Client: What are we starting from?

Consultant: The target is a DUF7674 domain-containing protein from Bacteroidota: MKTELEQCLRLRFTEIYPYGLMAHESDDECTVYRLLRHFGSYCSSHLEAQQTAEIMTVVNELYHSKDLFCQNAIENEFLAVVAEHLRPADLMTHLNRIPAPLQIVYIKVLLEILKHQKTA

The binder is a nanobody: EVQLVESGGGLVQPGGSLRLSCAASGYTLSDYDVGWYRQAPGKGREFVAAISNSGIKLYADSVKGRFTISRDNSKNTVYLQMNSLRAEDTAVYYCAAVNSSPSGDYYWGQGTQVTVSS

This is the structural model for those sequences.
């Protein structure tokens, strides 16, 4: 399942797939986490790109495959990176690029980030 | 096992106010992040507002300054105070609750109709 996520992102988004990760590819969890962070960073920097919309569609499908590893990895590595780059004025811009079923999860992730920022 | 019931919807004139309630049974809402979403006929579901289990609030830009989300844990209820209502606020309003636990279950209410019309 973590291999399916990695393979789907690699095969469909080869031009974005990080070169260094390809050279040291492994099916371990660390590789999947780094990959998700990379794609999250790409999406937050390229919100209007067609590849971002396609990545979001794939991530949404994999999140709802009911695999707990995929759900946790997507929340903690992909969505967290997207949410960390959110500027307050850009919330609706982010949500408009996120499939509706995944928006609830994005809001959960964003609220957790804001919770940690609230208290000093 | 968590059941959410929305109430407080209805017909109101532009500029008017409504207060929606989202009450839970089965579990304590204090452990949940709660959000309000709305859907007009033939349109996609749109985020409105959310409140975390610790009280952090988030609003869609279109409702900032007009809507206020709050929670009353003693009544196991989350509220959406809607002021200065406009025709574009007409929709079915749903509350959703999500536990921040690792399994991340989320639940929807049945919806309550809000109609803003002269």
């Amino acid at each position: 399942m973590k291999t399916e996520l990695e393979q789907c992102l690699r095969l469909r988004f080869t031009e974005i797939y990080p070169y260094g990760l390809m050279a040291h590819e492994s099916d371990d969890e660390c590789t999947v986490y780094r990959l998700l962070r990379h794609f999250g960073s790409y999406c937050s920097s390229h919100l209007e790109a067609q590849q971002t919309a396609e990545i979001m569609t794939v991530v949404n499908e994999l999140y709802h495959s009911k695999d707990l590893f995929c759900q946790n990895a997507i929340e903690n590595e992909f969505l967290a990176v997207v949410a960390e780059h959110l500027r307050p004025a850009d919330l609706m811009t982010h949500l408009n690029r996120i499939p509706a079923p995944l928006q609830i999860v994005y809001i959960k992730v964003l609220l957790e980030i804001l919770k940690h920022q609230k208290t000093a | 096992e968590v059941q959410l019931v929305e109430s407080g919807g209805g017909l109101v004139q532009p500029g008017g106010s409504l207060r929606l309630s989202c009450a839970a049974s089965g579990y304590t809402l204090s452990d949940y992040d709660v959000g309000w979403y709305r859907q007009a006929p033939g349109k996609g579901r749109e985020f409105v507002a959310a409140i975390s289990n610790s009280g952090i609030k988030l609003y869609a830009d279109s409702v900032k300054g007009r809507f206020t989300i709050s929670r009353d844990n003693s009544k196991n209820t989350v509220y959406l105070q809607m002021n200065s209502l406009r025709a574009e606020d007409t929709a079915v309003y749903y509350c959703a609750a999500v536990n921040s636990s690792p399994s991340g279950d989320y639940y929807w209410g049945q919806g309550t109709q809000v109609t803003v019309s002269s």

Numbering runs sequentially along each chain, not by an antibody scheme. Every structure here is predicted, and every verdict on binding is calculated from those structures, not measured.

Client: How does the nanobody sit?

Consultant: It lies against target helices. Framework Phe47 and CDR2 Leu58 cover a hydrophobic patch around the target's Leu91 and Ile107, while CDR2 Ile56 meets target Leu114 and Lys115. In CDR3, Asn99 and Tyr106 hydrogen-bond to target Lys108 and His64, respectively. This is our template, the design that each round mutates and is compared with.

Client: What does Asp33→Lys/Pro102→His do?

Consultant: It comes out far behind in the prediction, with no reliable binding pose. In the template, CDR1 Asp33 rests on target Leu111, and CDR3 Pro102 grazes target Leu68 and Asn72. A lysine might be repelled by nearby target Lys108, but either mutation could be responsible.

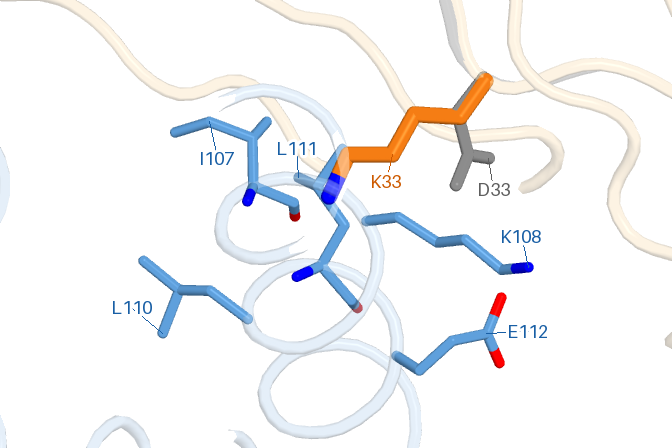
Asp33→Lys is overlaid on the template's pose near target Lys108 and Leu111, with the old side chain gray, the new one orange and target residues blue. These views use one predicted model apiece and draw its polar contacts as dashes; the discussion ignores those that don't recur across predictions.

Client: And Ser52→Gln/Leu58→Tyr, in CDR2?

Consultant: That is far inferior by the score, and the model cannot place it confidently. Ser52 normally sits against target Leu111, and Leu58 against target Leu91, Ile107 and Leu110. Larger, polar groups may crowd this greasy surface.

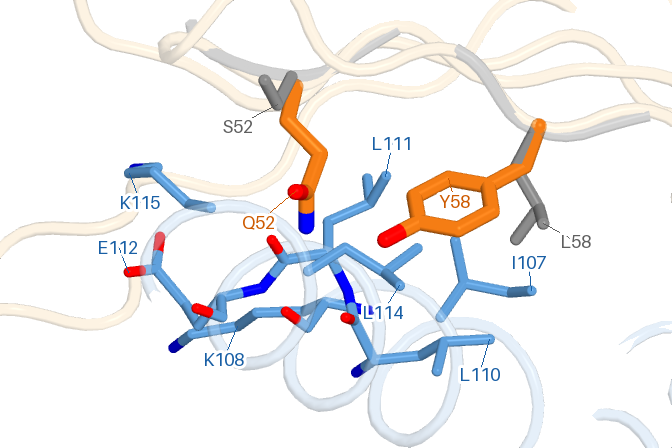
Ser52→Gln/Leu58→Tyr is overlaid on the template's pose beside target Ile107, Leu110 and Leu111.

Client: What about Ser52→Leu/Asn53→Gln?

Consultant: It is much less likely to bind, by the model, and has no dependable pose. Leucine should suit target Leu111 chemically, so size may be the problem at position 52. Asn53 only brushes target Lys115, though its replacement could contribute.

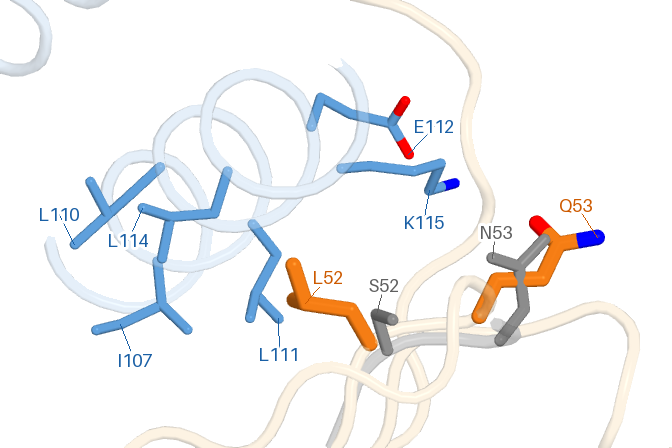
Ser52→Leu/Asn53→Gln is overlaid on the template's pose near target Leu111 and Lys115.

Client: How does Leu58→Tyr/Val98→Glu fare?

Consultant: The prediction puts it far behind, without a settled pose. CDR3 Val98 lies against target Lys108. Glutamate might pair with that lysine, but it gives up nonpolar packing, while tyrosine may again fit the hydrophobic patch poorly.

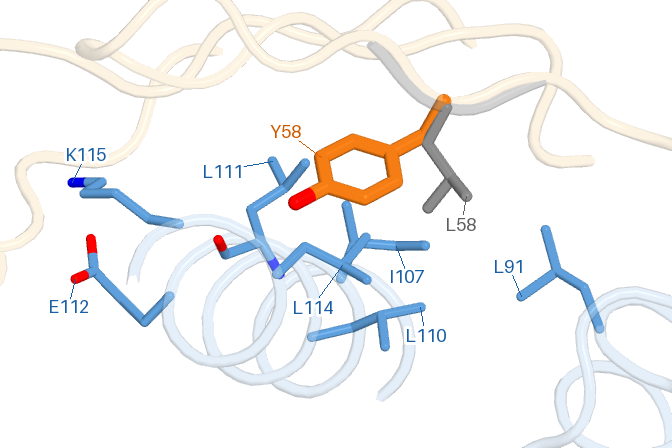
Leu58→Tyr is overlaid on the template's pose by target Leu91, Ile107 and Leu110.

Client: And Asp33→Lys/Pro102→Tyr?

Consultant: By the score it is greatly inferior, again with no trustworthy pose. Both variants with lysine beside target Leu111 behave alike, which casts suspicion on it, but both also put an aromatic ring at binder position 102.

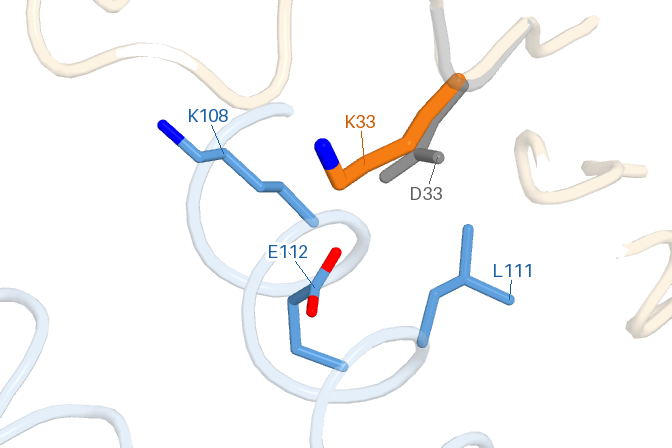
Asp33→Lys is overlaid on the template's pose near target Lys108, Leu111 and Glu112.

Client: What happens with Leu58→Asp/Pro102→Trp?

Consultant: Binding becomes far less likely, by the model, and no clear pose emerges. Burying aspartate against the target's leucines would be costly, and tryptophan is bulky for a spot where proline only skims the target.

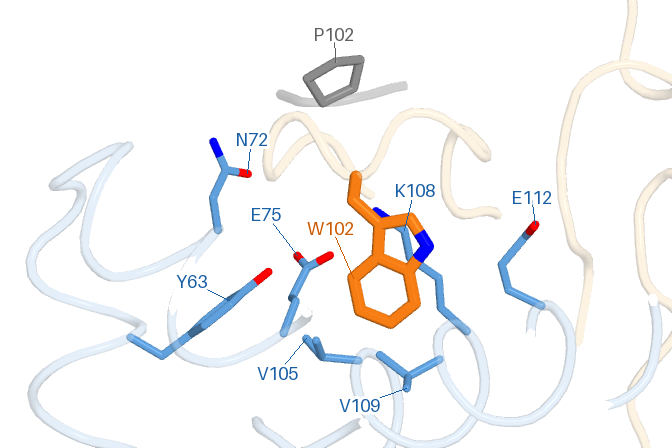
Pro102→Trp is overlaid on the template's pose near target Asn72, Glu75 and Lys108.

Client: And Leu58→Trp/Pro102→Ser?

Consultant: It falls far behind in the prediction and cannot be placed reliably. Tryptophan is hydrophobic but much larger than leucine. The patch around target Leu91 may need a particular shape, although Leu58 has not been changed alone.

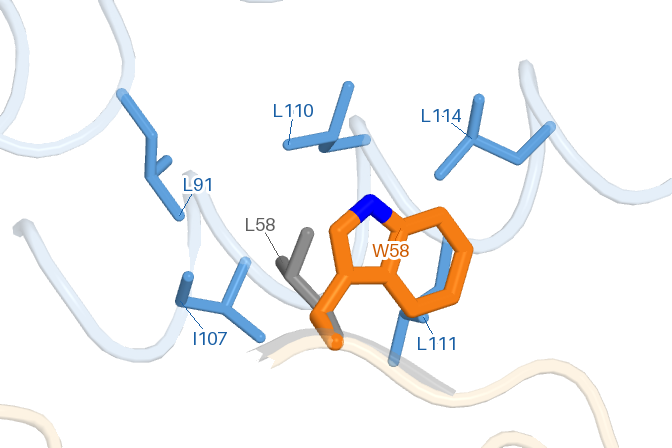
Leu58→Trp is overlaid on the template's pose against target Leu91, Ile107 and Leu110.

Client: What about Asn53→Arg/Ile56→Thr?

Consultant: This pair is far inferior by the score, with its pose uncertain. Arginine brings positive charge toward target Lys115, and threonine offers less nonpolar surface where Ile56 meets target Leu114, Lys115 and Lys118. Either could hurt.

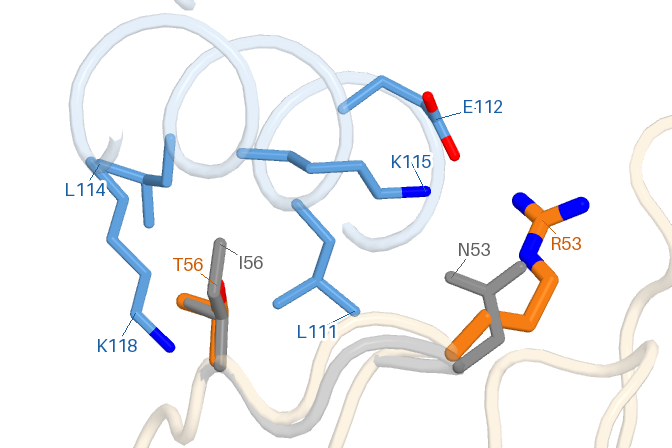
Asn53→Arg/Ile56→Thr is overlaid on the template's pose near target Leu114, Lys115 and Lys118.

Client: How does Ser100→Ala/Ser101→His do, in CDR3?

Consultant: It comes out ahead in the prediction and becomes the template. Both serines graze target Lys108. Alanine still does, while histidine makes no lasting contact, so the contacts don't explain the gain.

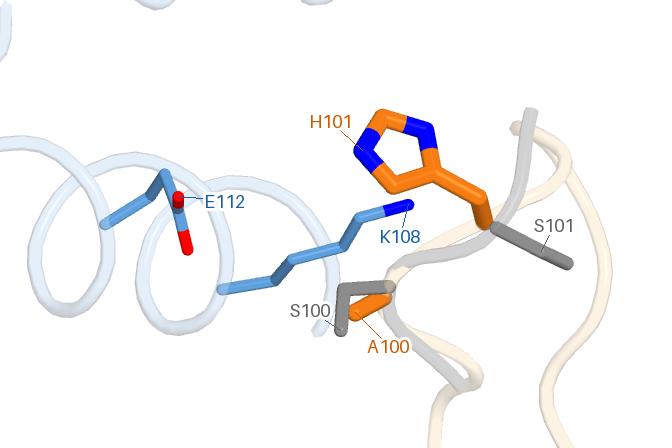
Ser100→Ala/Ser101→His is shown near target Lys108 and Glu112.

Client: And Ser103→Leu/Tyr106→Phe?

Consultant: The score is about level, so the template stays. Leucine keeps touching target Asn72 but loses serine's hydrogen bonds to it and to Glu75. Phenylalanine loses the bond to target His64 but adds packing on Tyr63. Binder Pro102 gains a backbone hydrogen bond to target Lys108, while binder Asp33 sits near the like charge of target Glu112. Gains and losses may cancel.

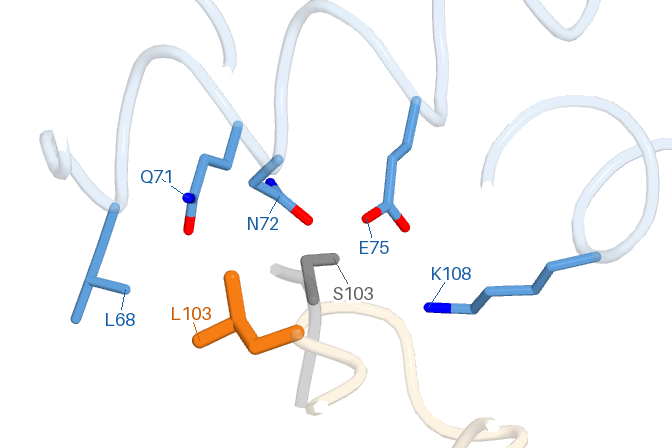
Ser103→Leu is shown beside target Gln71, Asn72 and Glu75.

Client: What about Ala100→Ser/Tyr106→Phe?

Consultant: By the model, it is less likely to bind. The restored serine just brushes target Lys108 and Glu112. Phenylalanine keeps target Ile104 but loses His64 and Val105, this time without gaining Tyr63. That lost contact, the lost alanine or both may matter.

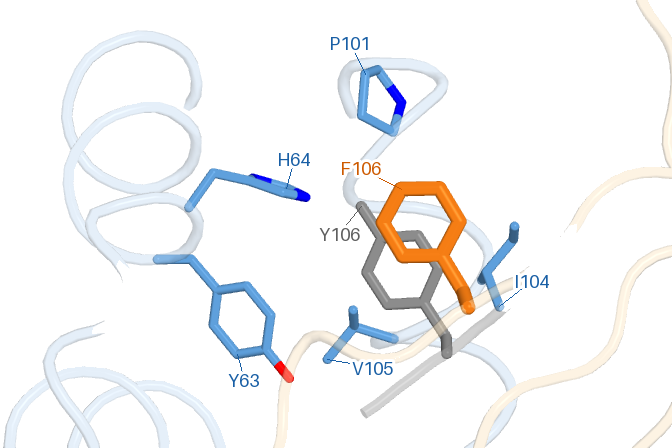
Tyr106→Phe is shown among target Tyr63, His64, Ile104 and Val105.

Client: And Pro102→Gly alone?

Consultant: The prediction is essentially unchanged, and it is not kept. Glycine turns a glancing contact with target Lys108 into a backbone hydrogen bond, but extra loop flexibility may offset that.

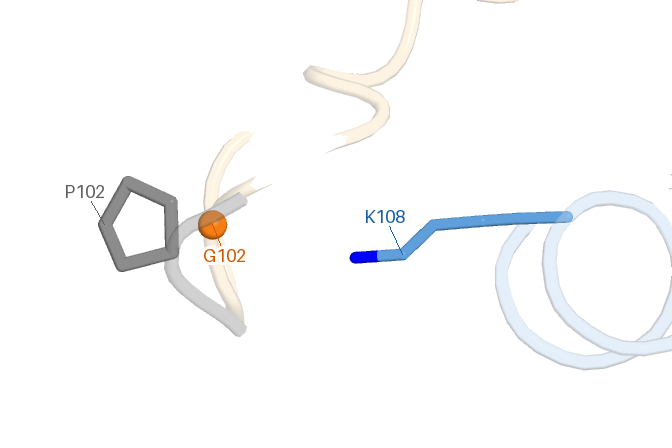
Pro102→Gly is shown near target Lys108.

Client: How about Ile56→Leu/Tyr106→Glu?

Consultant: That one is inferior by the score. Leucine retains target Leu114 and Lys115 and adds Lys118, but glutamate holds only target Ile104, losing His64 and Val105. Binder Phe47 also leaves target Leu91 as binder Asp61 meets target Met92. Losing the aromatic ring is a plausible cause, though not an isolated one.

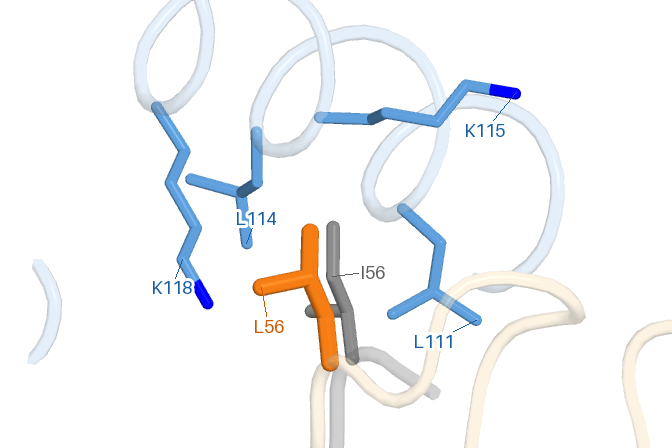
Ile56→Leu is shown beside target Leu114, Lys115 and Lys118.

Client: And Asn53→Asp/Ile56→Val?

Consultant: The model rates it more likely to bind, and it becomes the template. Asn53 has no steady partner, whereas aspartate forms a salt bridge with target Lys115. Valine keeps target Leu114 and Lys115 and adds Leu111. Charge pairing and nonpolar fit may both help.

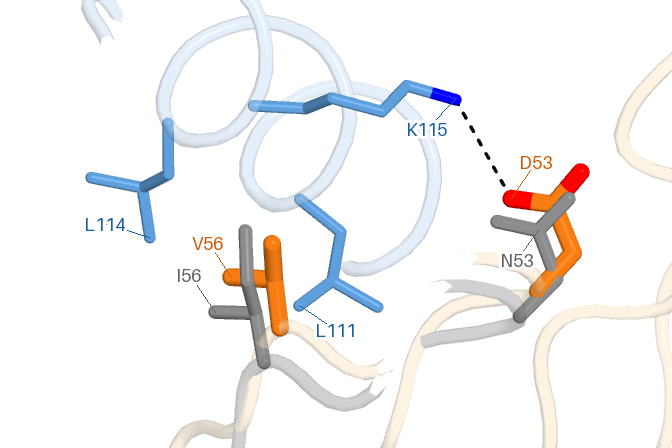
Asn53→Asp/Ile56→Val is shown with target Leu111, Leu114 and Lys115.

Client: What does Asp33→Asn/Gly104→Phe give?

Consultant: It comes out behind in the prediction. Asparagine still rests on target Leu111. Phenylalanine touches target Tyr63, Leu68 and Gln71, but glycine's backbone hydrogen bond to Tyr63 disappears. Binder His101 gains a backbone bond to target Lys108, while binder Tyr106 and Trp108 lose packing on target His64 and Ile104, respectively. The added bulk may displace CDR3.

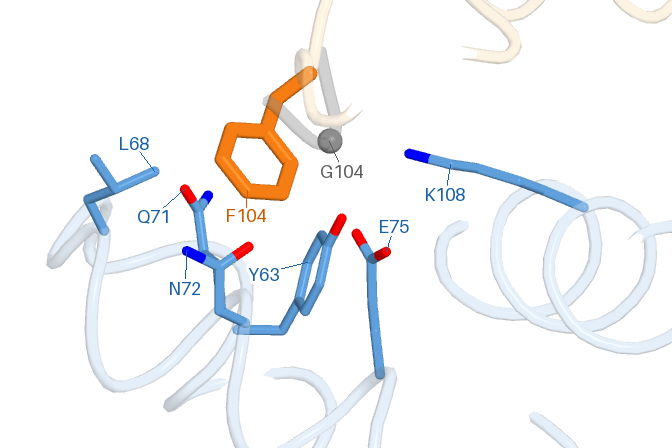
Gly104→Phe is shown beside target Tyr63, Leu68 and Gln71.

Client: And Asn99→Glu/Ser103→Met?

Consultant: The score marks it inferior. Glutamate only grazes target Lys108, losing Asn99's backbone bond, although binder His101 picks one up. Methionine spreads over target Leu68, Gln71 and Asn72, but binder Gly104 loses its bond to target Tyr63, and binder Val56 leaves target Leu111. The new packing apparently cannot make up the difference.

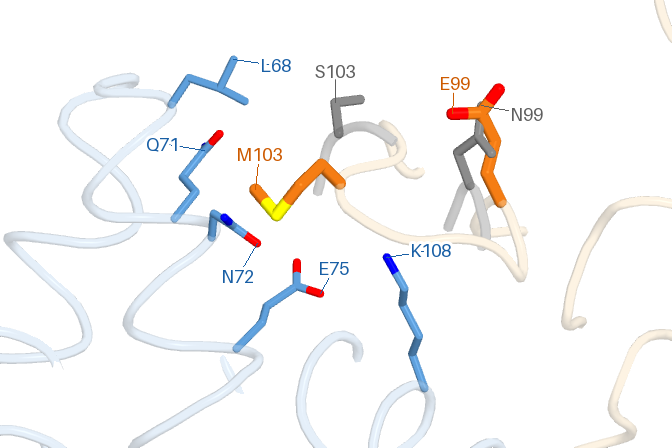
Asn99→Glu/Ser103→Met is shown near target Leu68, Gln71, Asn72 and Lys108.

Client: What about Pro102→Ile?

Consultant: It is superior by the score and is carried forward. Proline has no steady contact in this template, whereas isoleucine's backbone hydrogen-bonds to target Lys108. Binder Val56 and Tyr106 lose packing on target Leu111 and His64, respectively. Glycine makes that bond too, without a gain, so isoleucine may also hold the loop in a better shape.

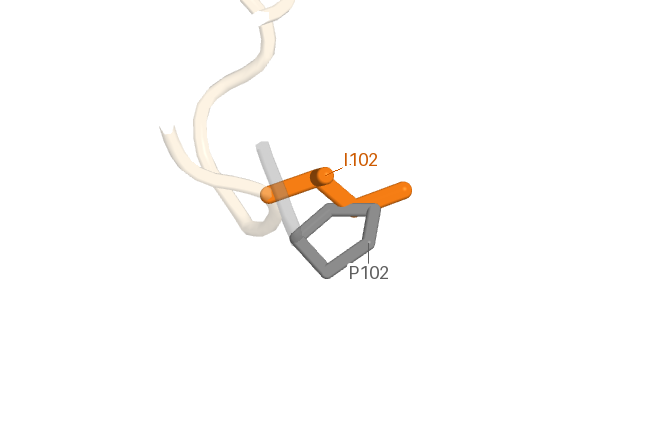
Pro102→Ile is shown with no target residue close enough to be drawn.

Client: And Ser103→Pro/Asp105→Ile?

Consultant: It is about as likely to bind, by the model, so the template stands. Proline trades serine's hydrogen bonds with target Asn72 and Glu75 for packing on Leu68, keeping Gln71, and binder Ile102 loses its bond to target Lys108. Binder position 105 has no stable contact either way. Those bonds appear replaceable.

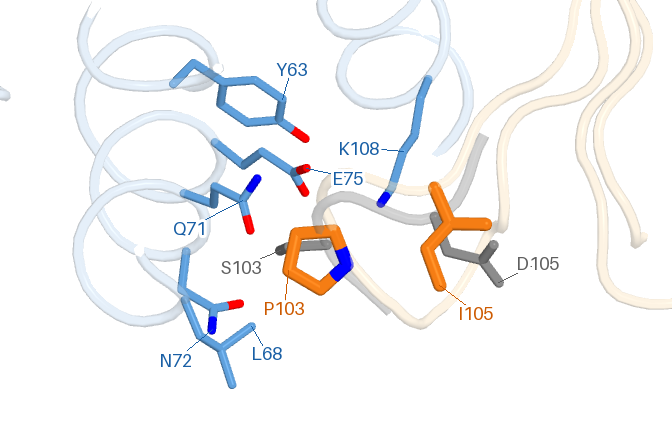
Ser103→Pro/Asp105→Ile is shown near target Leu68, Gln71 and Asn72.

Client: How does Gly104→Arg do?

Consultant: It lands behind in the prediction. Arginine lies against target Leu68 and Gln71, but the backbone bond to target Tyr63 is lost, as is binder Ser103's packing on Gln71. Together with the phenylalanine variant, this single mutation suggests that the loop needs glycine's small size or backbone freedom here.

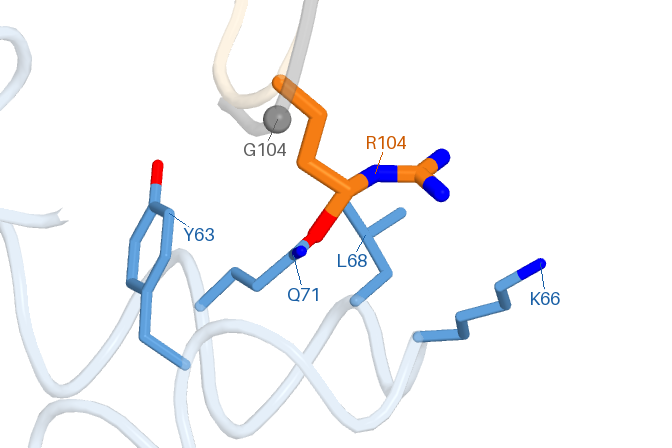
Gly104→Arg is shown near target Tyr63, Leu68 and Gln71.

Client: Which design is best overall?

Consultant: The one carrying Asn53→Asp/Ile56→Val/Ser100→Ala/Ser101→His/Pro102→Ile. It comes out far ahead of the start in the prediction, with moderate confidence in its interface. Its sequence is: EVQLVESGGGLVQPGGSLRLSCAASGYTLSDYDVGWYRQAPGKGREFVAAISDSGVKLYADSVKGRFTISRDNSKNTVYLQMNSLRAEDTAVYYCAAVNAHISGDYYWGQGTQVTVSS

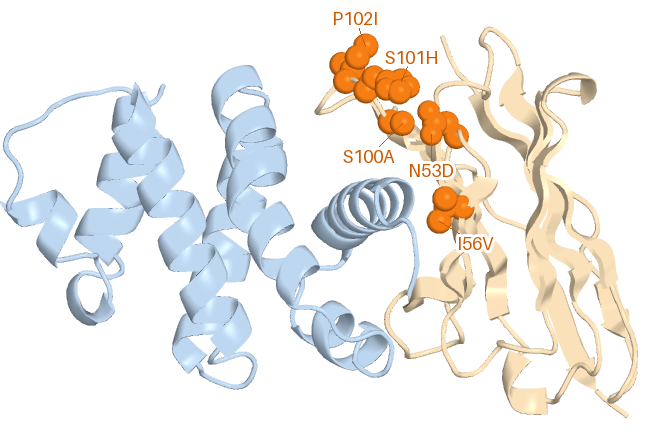
The whole final complex is shown with the target pale blue, the binder pale orange and the side chains that differ from the start as orange spheres.

Client: So what does this target want from a binder?

Consultant: The predictions favor close nonpolar cover of its helices: binder Phe47 and Leu58 around target Leu91, Val56 on target Leu114, and Tyr37, Val98, Tyr106 and Trp108 around target Ile104. They also favor small Ser52 and Asp33 beside target Leu111, and an acidic residue at binder position 53 facing target Lys115.

In CDR3, they favor the Ala100/His101 pair, Asn99 and Ile102 making backbone bonds to target Lys108, Gly104 bonding to target Tyr63, and Tyr106 reaching target His64. Binder position 103 seems more forgiving.

Avoid large side chains at binder position 104. On the weaker evidence of paired mutations, also avoid positive charge at binder positions 33 and 53, bulk at 52, aromatic or charged residues at 58, and glutamate at 98, 99 or 106.